Student: How does a small protein grip a surface that mixes greasy side chains, charges and backbone groups, when every polar atom it covers must give up water? The target is the FAD-binding PCMH-type domain of UDP-N-acetylenolpyruvoylglucosamine reductase from Geobacter metallireducens, and the design is an 82-residue minibinder.

Target: KVGGAADFFVTPADRDDLTALLALLAETGTPYLVVGGGYNLLVRDGGIRGVVISLARLDEMTLLAGERVMAGAGVTNRQFVQLLRDRGLGGLEFLCGIPGTVGGALAMNAGAHGGAVVDRVEELLTIRDGEMLQTGRDGLDYGYRFLRLAPGEIIVGATFRLDPA

Starting binder: MEEIEEFEDFSDEDLEKIEFMYRLAVRTSSRALKVESEYFTIDRDDDIIYLRNRDGDVLFALDPPDDLEKFRRIIERRRRRR

Co-folded model of the target and the binder:
């Protein structure tokens, strides 16, 4: 859902920047559209035109104990698969054929023959109403080619549980 | 550099956009935030906020937060004069 032309393009450097940006947009009633991170509402109310928010810099990847990896929403699927392959971690190989980012793949519960990305999520990291939320997979409403988020909820990353080499 | 005279070349619409960009830059903890519009970009390096034109030339450098308050007062005065 996209309104008129954007007046600003903003790329937050990290999660703290995104939180501060969203707080300002809420204070000013400024509509926005997020690229690569989930759902949003773009609403014109006669004020400043909309802001496009790129999550491209939320691209941290962190190896965790127990064959787990945290990946930010801005990580490209290609970068993620390459890291997993280099570390011998299996279960998400199908992402190499899916263009875009981890955030985009999560938002659609992208998949291919043999699996879907949310099946491998241990915890989803989102932001809503200025708060960071961590939701375990059992708390997620997802199915074939969907992940249902609350209105205004933005995917900022996820912790994935993978198969050992 | 915060003199009223330095803002006289900007339209009221441009000043509103610039003020919004500075509020964004002041509110973040990152030193690498980029905010872009049709005519201006703003970026932050260390504690100094730089406003640049499309060619990359620095138009302003602000040392927040005191400079932002001065900027807002200039805009308010200009609106009352119009």
């Amino acid at each position: 859902k996209v309104g008129g032309a954007a007046d600003f393009f903003v790329t937050p450097a990290d999660r703290d920047d995104l939180t501060a940006l969203l707080a300002l947009l809420a204070e000013t009633g400024t509509p926005y559209l997020v690229v690569g991170g989930g759902y949003n509402l773009l609403v014109r109310d006669g004020g400043i035109r909309g802001v496009v928010i790129s999550l491209a810099r939320l691209d941290e990847m962190t190896l965790l104990a127990g064959e787990r990896v945290m990946a930010g929403a801005g990580v490209t699927n290609r970068q993620f698969v390459q890291l997993l392959r280099d570390r011998g971690l299996g279960g998400l190989e199908f992402l190499c054929g899916i263009p875009g980012t981890v955030g985009g793949a999560l938002a659609m519960n992208a998949g291919a023959h043999g699996g879907a990305v949310v099946d491998r999520v241990e915890e989803l990291l989102t932001i809503r109403d200025g708060e960071m939320l961590q939701t375990g997979r059992d708390g997620l409403d997802y199915g074939y080619r969907f992940l249902r988020l609350a209105p205004g909820e933005i995917i900022v990353g996820a912790t994935f549980r993978l198969d050992p080499a | 550099m915060e003199e009223i005279e330095e803002f006289e070349d900007f339209s009221d619409e441009d000043l509103e956009k610039i003020e919004f960009m500075y509020r964004l830059a002041v509110r973040t903890s990152s030193r690498a935030l980029k905010v872009e519009s049709e005519y201006f970009t703003i970026d932050r390096d260390d504690d100094i906020i730089y406003l640049r034109n499309r060619d990359g030339d620095v138009l302003f450098a602000l040392d927040p937060p005191d400079d932002l308050e001065k900027f807002r007062r200039i805009i308010e005065r200009r609106r009352r004069r119009r």

Tutor: Every structure and binding effect here is computed, with none measured. At the outset, the binder's first helix lies against target F8, L21 and L24, the following loop meets target D17, and its first strand pairs with the target backbone at F9. Each step mutates the best design so far, the parent.

Student: What does F20->E/R27->M/T28->R do to the binder?

Tutor: It is predicted to bind more weakly, with no reliable pose, so the parent stays. Binder F20 rests on target F8, L24, L25 and T28, binder R27 forms a salt bridge with target E27, and binder T28 touches target D17. Putting charge on a greasy patch and removing a charge pair could both hurt, but their effects cannot be separated.

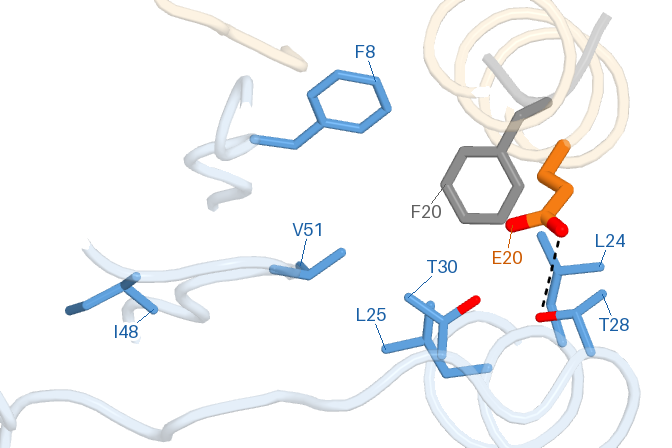
F20->E near target F8, L24, L25 and T28, with the old side chain gray, the new one orange and target residues blue. Throughout, dashed lines are the polar contacts of just the one model drawn; the text follows the consensus of the predictions, so the two can differ.

Student: And L24->I/L33->I/K34->T?

Tutor: This is predicted to bind more tightly and becomes the parent. Binder I24 keeps target L21 and L24 and adds V10. Strand positions 33 and 34 previously only grazed the target. Now I33 packs against target V10 and P12, while T34 pairs backbones with target T11 and hydrogen bonds to target R57. Beta-branched residues favor strands, which may help, though no single mutation can claim the gain.

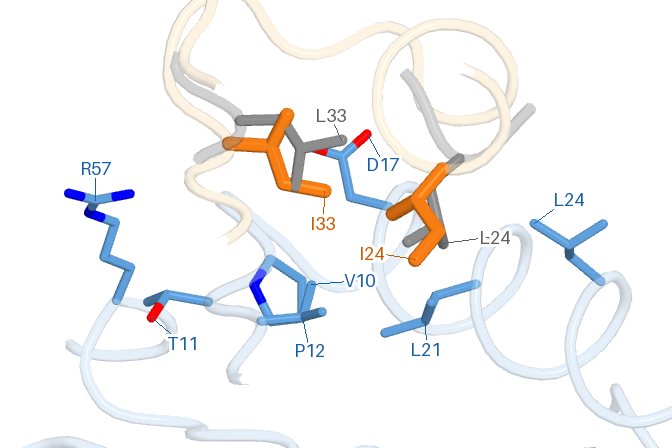
L24->I/L33->I near target V10, P12, L21 and L24.

Student: What about R27->Y?

Tutor: Binding is predicted to be weaker, so it is dropped. This loop residue trades its salt bridge with target E27 for packing on target L24, and binder F20 picks up target L25. In this setting, the added packing apparently fails to repay the lost charge pair.

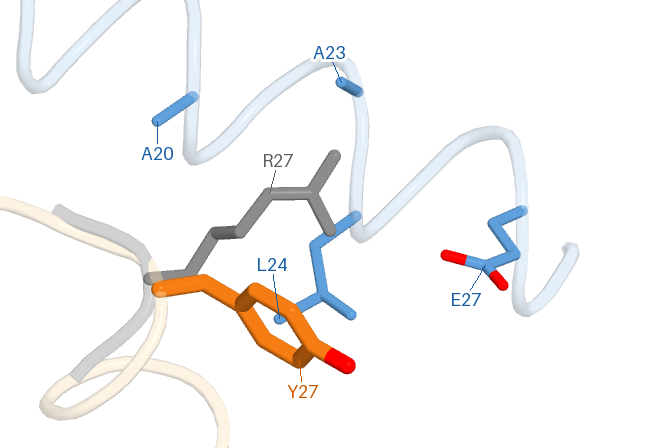
R27->Y near target L24 and E27.

Student: How does R27->Y/T28->K/S30->I fare?

Tutor: It is predicted to bind more tightly, and all three carry forward. The pose shifts. Binder Y27 covers target A20 and L24, K28 leaves target D17, and I30 swaps hydrogen bonds to D17 for packing on target A20 and L21. Target D17 now bonds to the backbone of binder R31 and A32, and A32 also pairs with target A13, although binder I24 loses target L21. Since the tyrosine alone is unfavorable, the gain seems to need one or both companions.

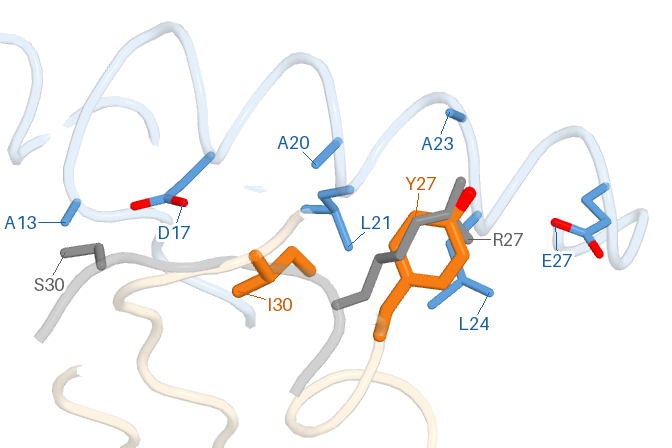
R27->Y/S30->I near target D17, A20, L21 and L24.

Student: What happens with F20->Y/R31->K/I33->P?

Tutor: The variant is predicted to bind far more weakly, has no dependable pose and is discarded. In the parent, binder F20 touches target F8, R31 has a salt bridge to target D14, and I33 sits on target V10, P12 and L21. Proline lacks a backbone NH and distorts strands, making it a plausible but unproven culprit.

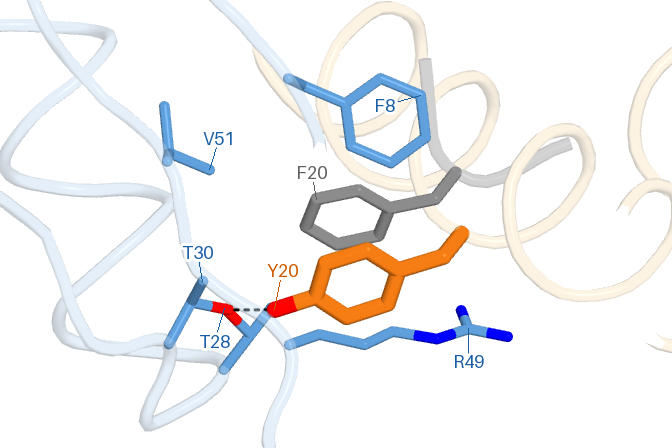
F20->Y near target F8, T28 and V51.

Student: And I24->V/R31->M/E36->T?

Tutor: Much weaker binding is predicted, without a settled pose, so the parent remains. Valine shortens the side chain touching target L24, methionine cannot form a salt bridge with target D14, and threonine replaces a strand residue that pairs with and packs on target F9. Any of these could contribute.

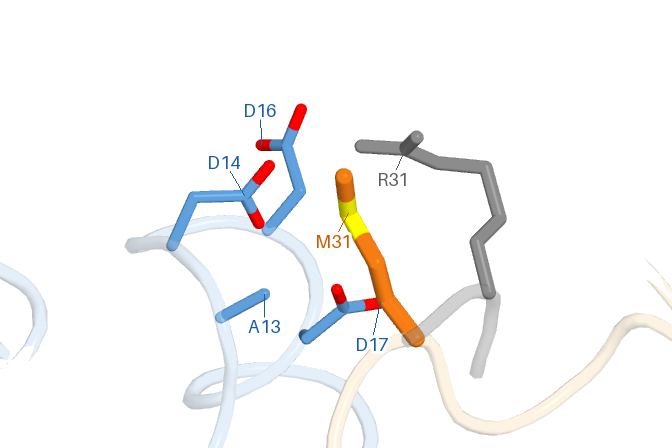
R31->M laid onto the parent's pose, near target D14 and D17.

Student: What does A32->D/I33->W/S37->H give?

Tutor: It is predicted to bind far more weakly and is set aside, its placement uncertain. Binder A32 holds its backbone against target A13 and D17, so aspartate would bring like charges together. Tryptophan may overfill the space by target V10, P12 and L21, and histidine adds bulk where binder S37 meets target F8.

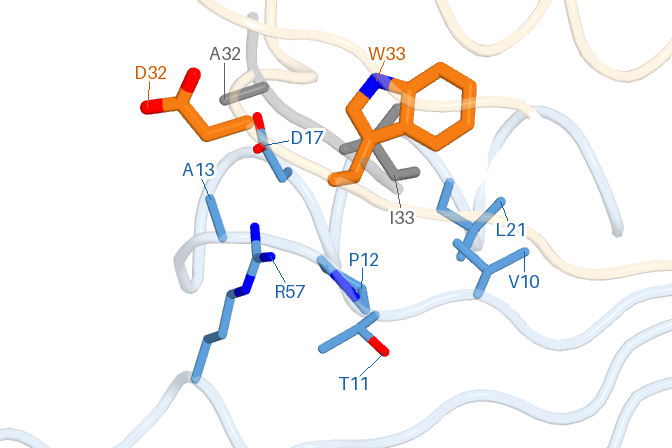
A32->D/I33->W near target V10, P12, A13, D17 and L21.

Student: How about M21->R/I33->E/T34->A?

Tutor: The prediction is much weaker binding, with no convincing pose, and nothing is kept. Binder M21 lies on target F8 and I33 on target V10, P12 and L21, so both new charges would face nonpolar surface, probably at a cost. Alanine also favors a strand less than T34 does, where the binder pairs with target T11.

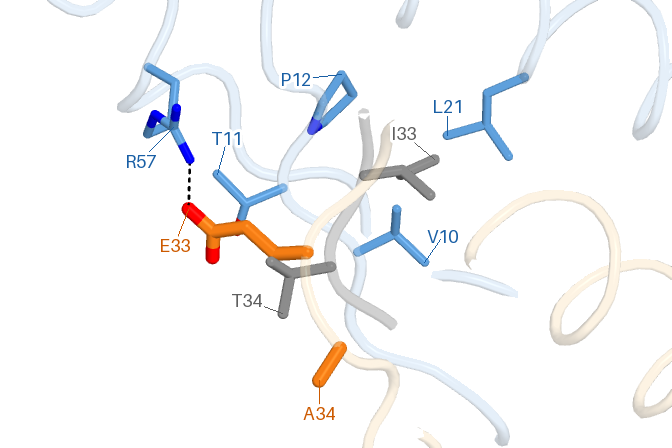
I33->E/T34->A near target V10, T11, P12 and L21.

Student: And Y27->H/E36->R/E38->N?

Tutor: It is predicted to bind about as tightly, and the parent stays. Binder H27 keeps target L24, but both it and I30 lose target A20. Binder R36 preserves the backbone pairing and packing with target F9 despite its reversed charge, suggesting that charge matters little there. Loop position 38 has no lasting contact either way.

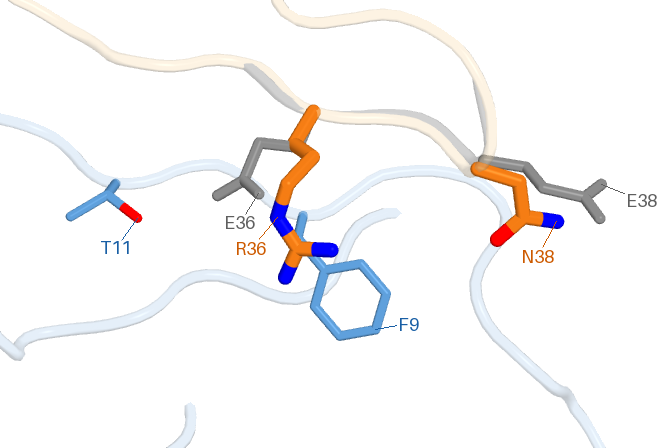
E36->R/E38->N near target F9 and T11.

Student: What about T34->G?

Tutor: That is predicted to bind far more weakly, with no trustworthy pose, and is rejected. Binder T34 pairs with target T11 through its backbone, which glycine could also do in principle. Glycine is very flexible, however, so threonine probably helps by holding the strand in shape.

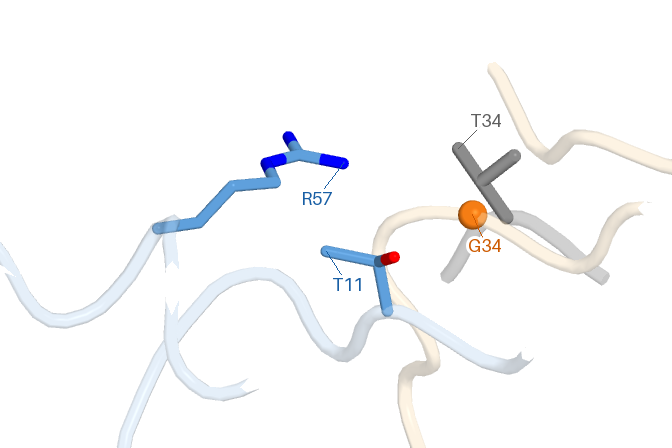
T34->G laid onto the parent's pose, near target T11 and R57.

Student: What does R31->V do?

Tutor: Predicted binding is much weaker, no clear pose emerges, and arginine stays. Valine cannot make the salt bridge to target D14, and its branching may disturb the loop backbone that bonds to target D17.

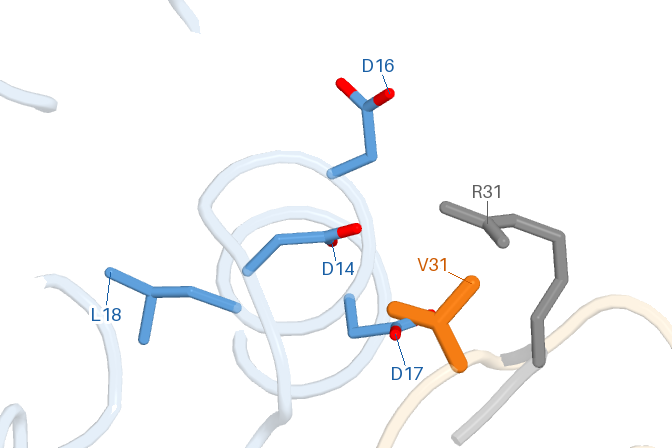
R31->V laid onto the parent's pose, near target D14, D16 and D17.

Student: And S29->E/R31->V/A32->M?

Tutor: This is predicted to bind far more weakly and is dropped, also without a reliable pose. Binder S29 only brushes target D17 and A20, and A32 lies against target A13 and D17. Glutamate might be repelled and methionine crowded, but R31->V already gives such a loss alone, so neither can be judged.

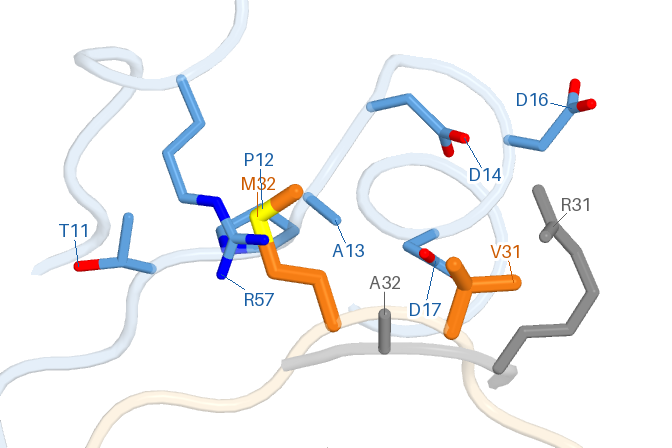
R31->V/A32->M laid onto the parent's pose, near target A13, D14 and D17.

Student: How does A32->V fare?

Tutor: It is predicted to bind much more weakly, its pose is unresolved, and it is not kept. Although valine suits strands, the binder backbone here must approach target A13 and D17 closely. A branched side chain probably gets in the way.

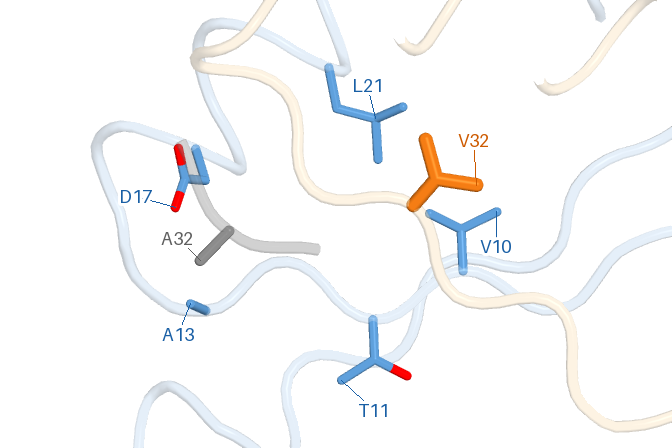
A32->V laid onto the parent's pose, near target A13 and D17.

Student: What about R31->Y?

Tutor: Far weaker binding is predicted, with no firm pose, so the parent holds. Like valine, tyrosine removes a positive charge near target D14, D16 and D17. Yet lysine also appears in an unfavorable combination, so arginine's shape or its effect on the loop may matter too.

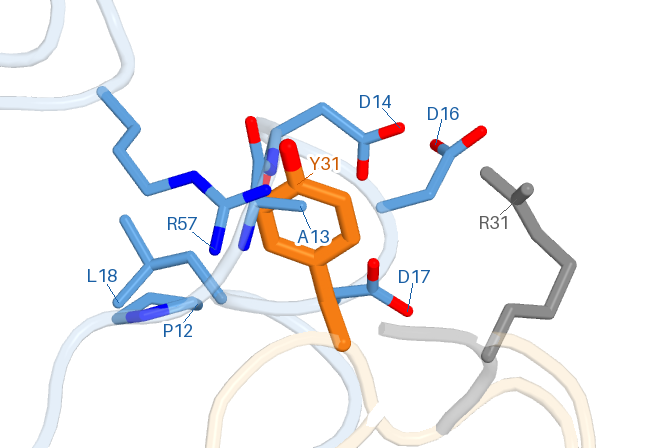
R31->Y laid onto the parent's pose, near target D14, D16 and D17.

Student: And S29->G?

Tutor: It is predicted to bind more tightly and becomes the parent. Glycine only skims target D16, D17 and A20, much as serine skims the latter two. Its neighbors gain, with binder Y27 reaching target A23 and I30 reaching target D17. Glycine permits unusual backbone angles, which may let this loop settle closer.

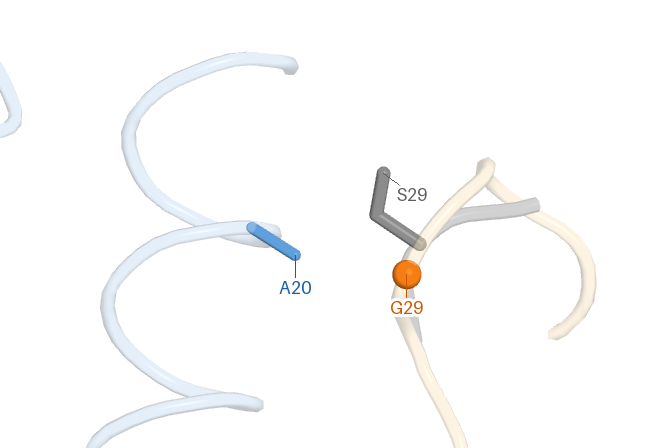
S29->G near target A20.

Student: What does A32->G/I49->V/D55->S give?

Tutor: Tighter binding is predicted, and all three are retained. Binder G32 keeps the backbone bonds to target A13 and D17. Position 49, in the third strand, and position 55, in a loop, have no steady contact before or after. Binder Y27 gains target E27, while I30 loses target D17 and R31 loses its salt bridge to target D14, so that bridge is evidently dispensable here. Glycine may relieve crowding, but it is not isolated, and the contacts do not clearly explain the gain.

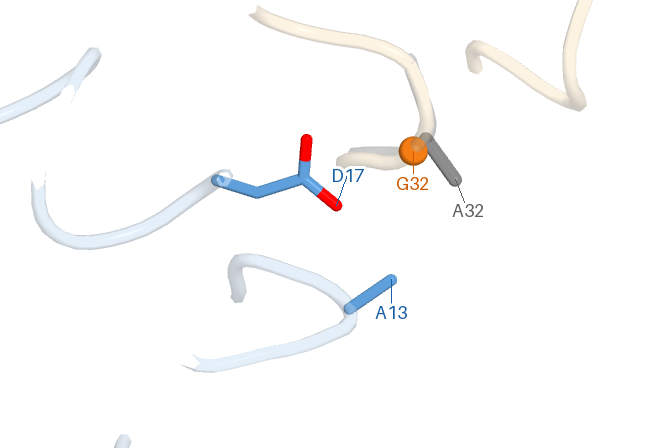
A32->G near target A13 and D17.

Student: How about M21->V/V35->L/S37->L?

Tutor: The design is predicted to bind far more weakly, lacks a dependable pose and is discarded. Binder M21 and S37 both touch target F8, and V35 sits on target V10. Valine may fall short of the ring while the leucines crowd the strand pairing. Being nonpolar seems insufficient without the matching shape.

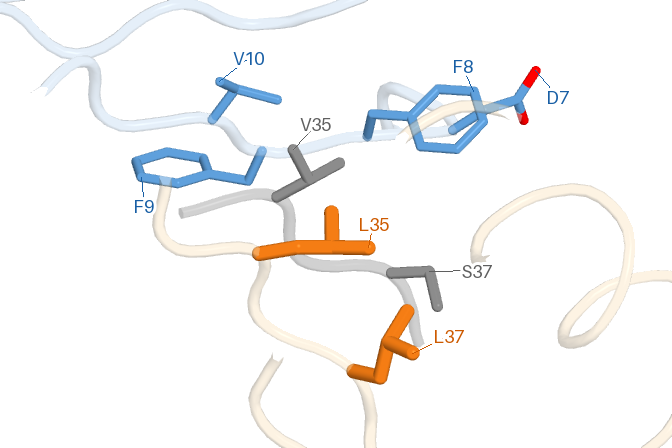
V35->L/S37->L near target F8, F9 and V10.

Student: And D9->E/S11->T/S37->A?

Tutor: Predicted binding is essentially unchanged, so the parent stays. Binder loop positions 9 and 11 make no steady contact in either form. Binder A37 packs on target F8 as serine does, suggesting that the hydroxyl is unnecessary.

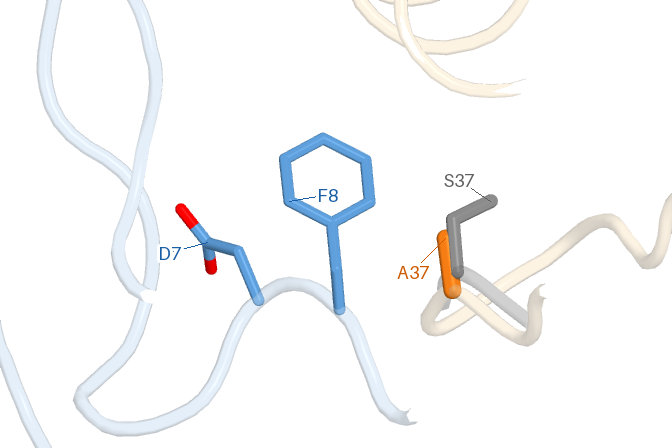
S37->A near target D7 and F8.

Student: Which design is best overall?

Tutor: The one completed by A32->G/I49->V/D55->S, which also carries L24->I/R27->Y/T28->K/S29->G/S30->I/L33->I/K34->T. It is predicted to bind far more tightly than the start, and its modelled interface is confident.

Final binder: MEEIEEFEDFSDEDLEKIEFMYRIAVYKGIRGITVESEYFTIDRDDDIVYLRNRSGDVLFALDPPDDLEKFRRIIERRRRRR

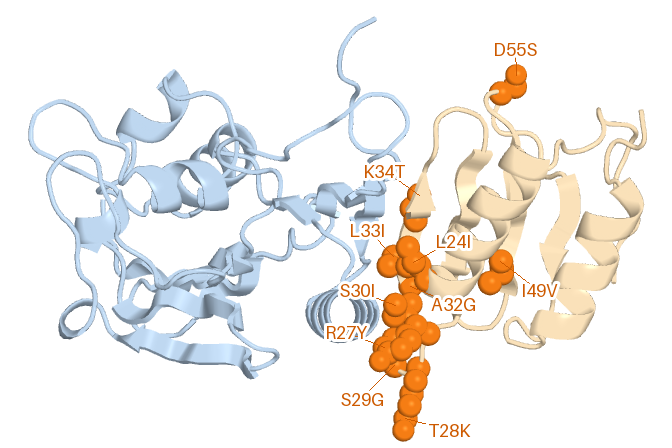
The whole final complex, with the target pale blue, the binder pale orange and side chains that differ from the start as orange spheres.

Student: So what does this target want from a binder?

Tutor: The predictions favor a strand whose backbone pairs with target A13, T11 and F9 through binder positions 32, 34 and 36. That goes with a tiny residue at 32, threonine at 34, and branched nonpolar I33 and V35 over target V10, with I33 also reaching P12 and L21. Position 36 appears to accept either charge.

They also favor nonpolar cover. Binder K17, F20, M21 and a small residue at 37 surround target F8, with F20 extending to target V51. Binder I24, Y27 and I30 cover the target helix at A20, L21 and L24, and Y27, given suitable loop neighbors, also packs on and hydrogen bonds to target E27. The loop does best with glycine at 29 and arginine at 31, while the backbone at 31 and 32 satisfies target D17.

The clearest things to avoid are glycine at 34, valine at 32, and valine or tyrosine at 31. Less certainly, because they come from combined mutations, the predictions disfavor new charges against the nonpolar patches, proline in the strand, and extra bulk at 33, 35 or 37.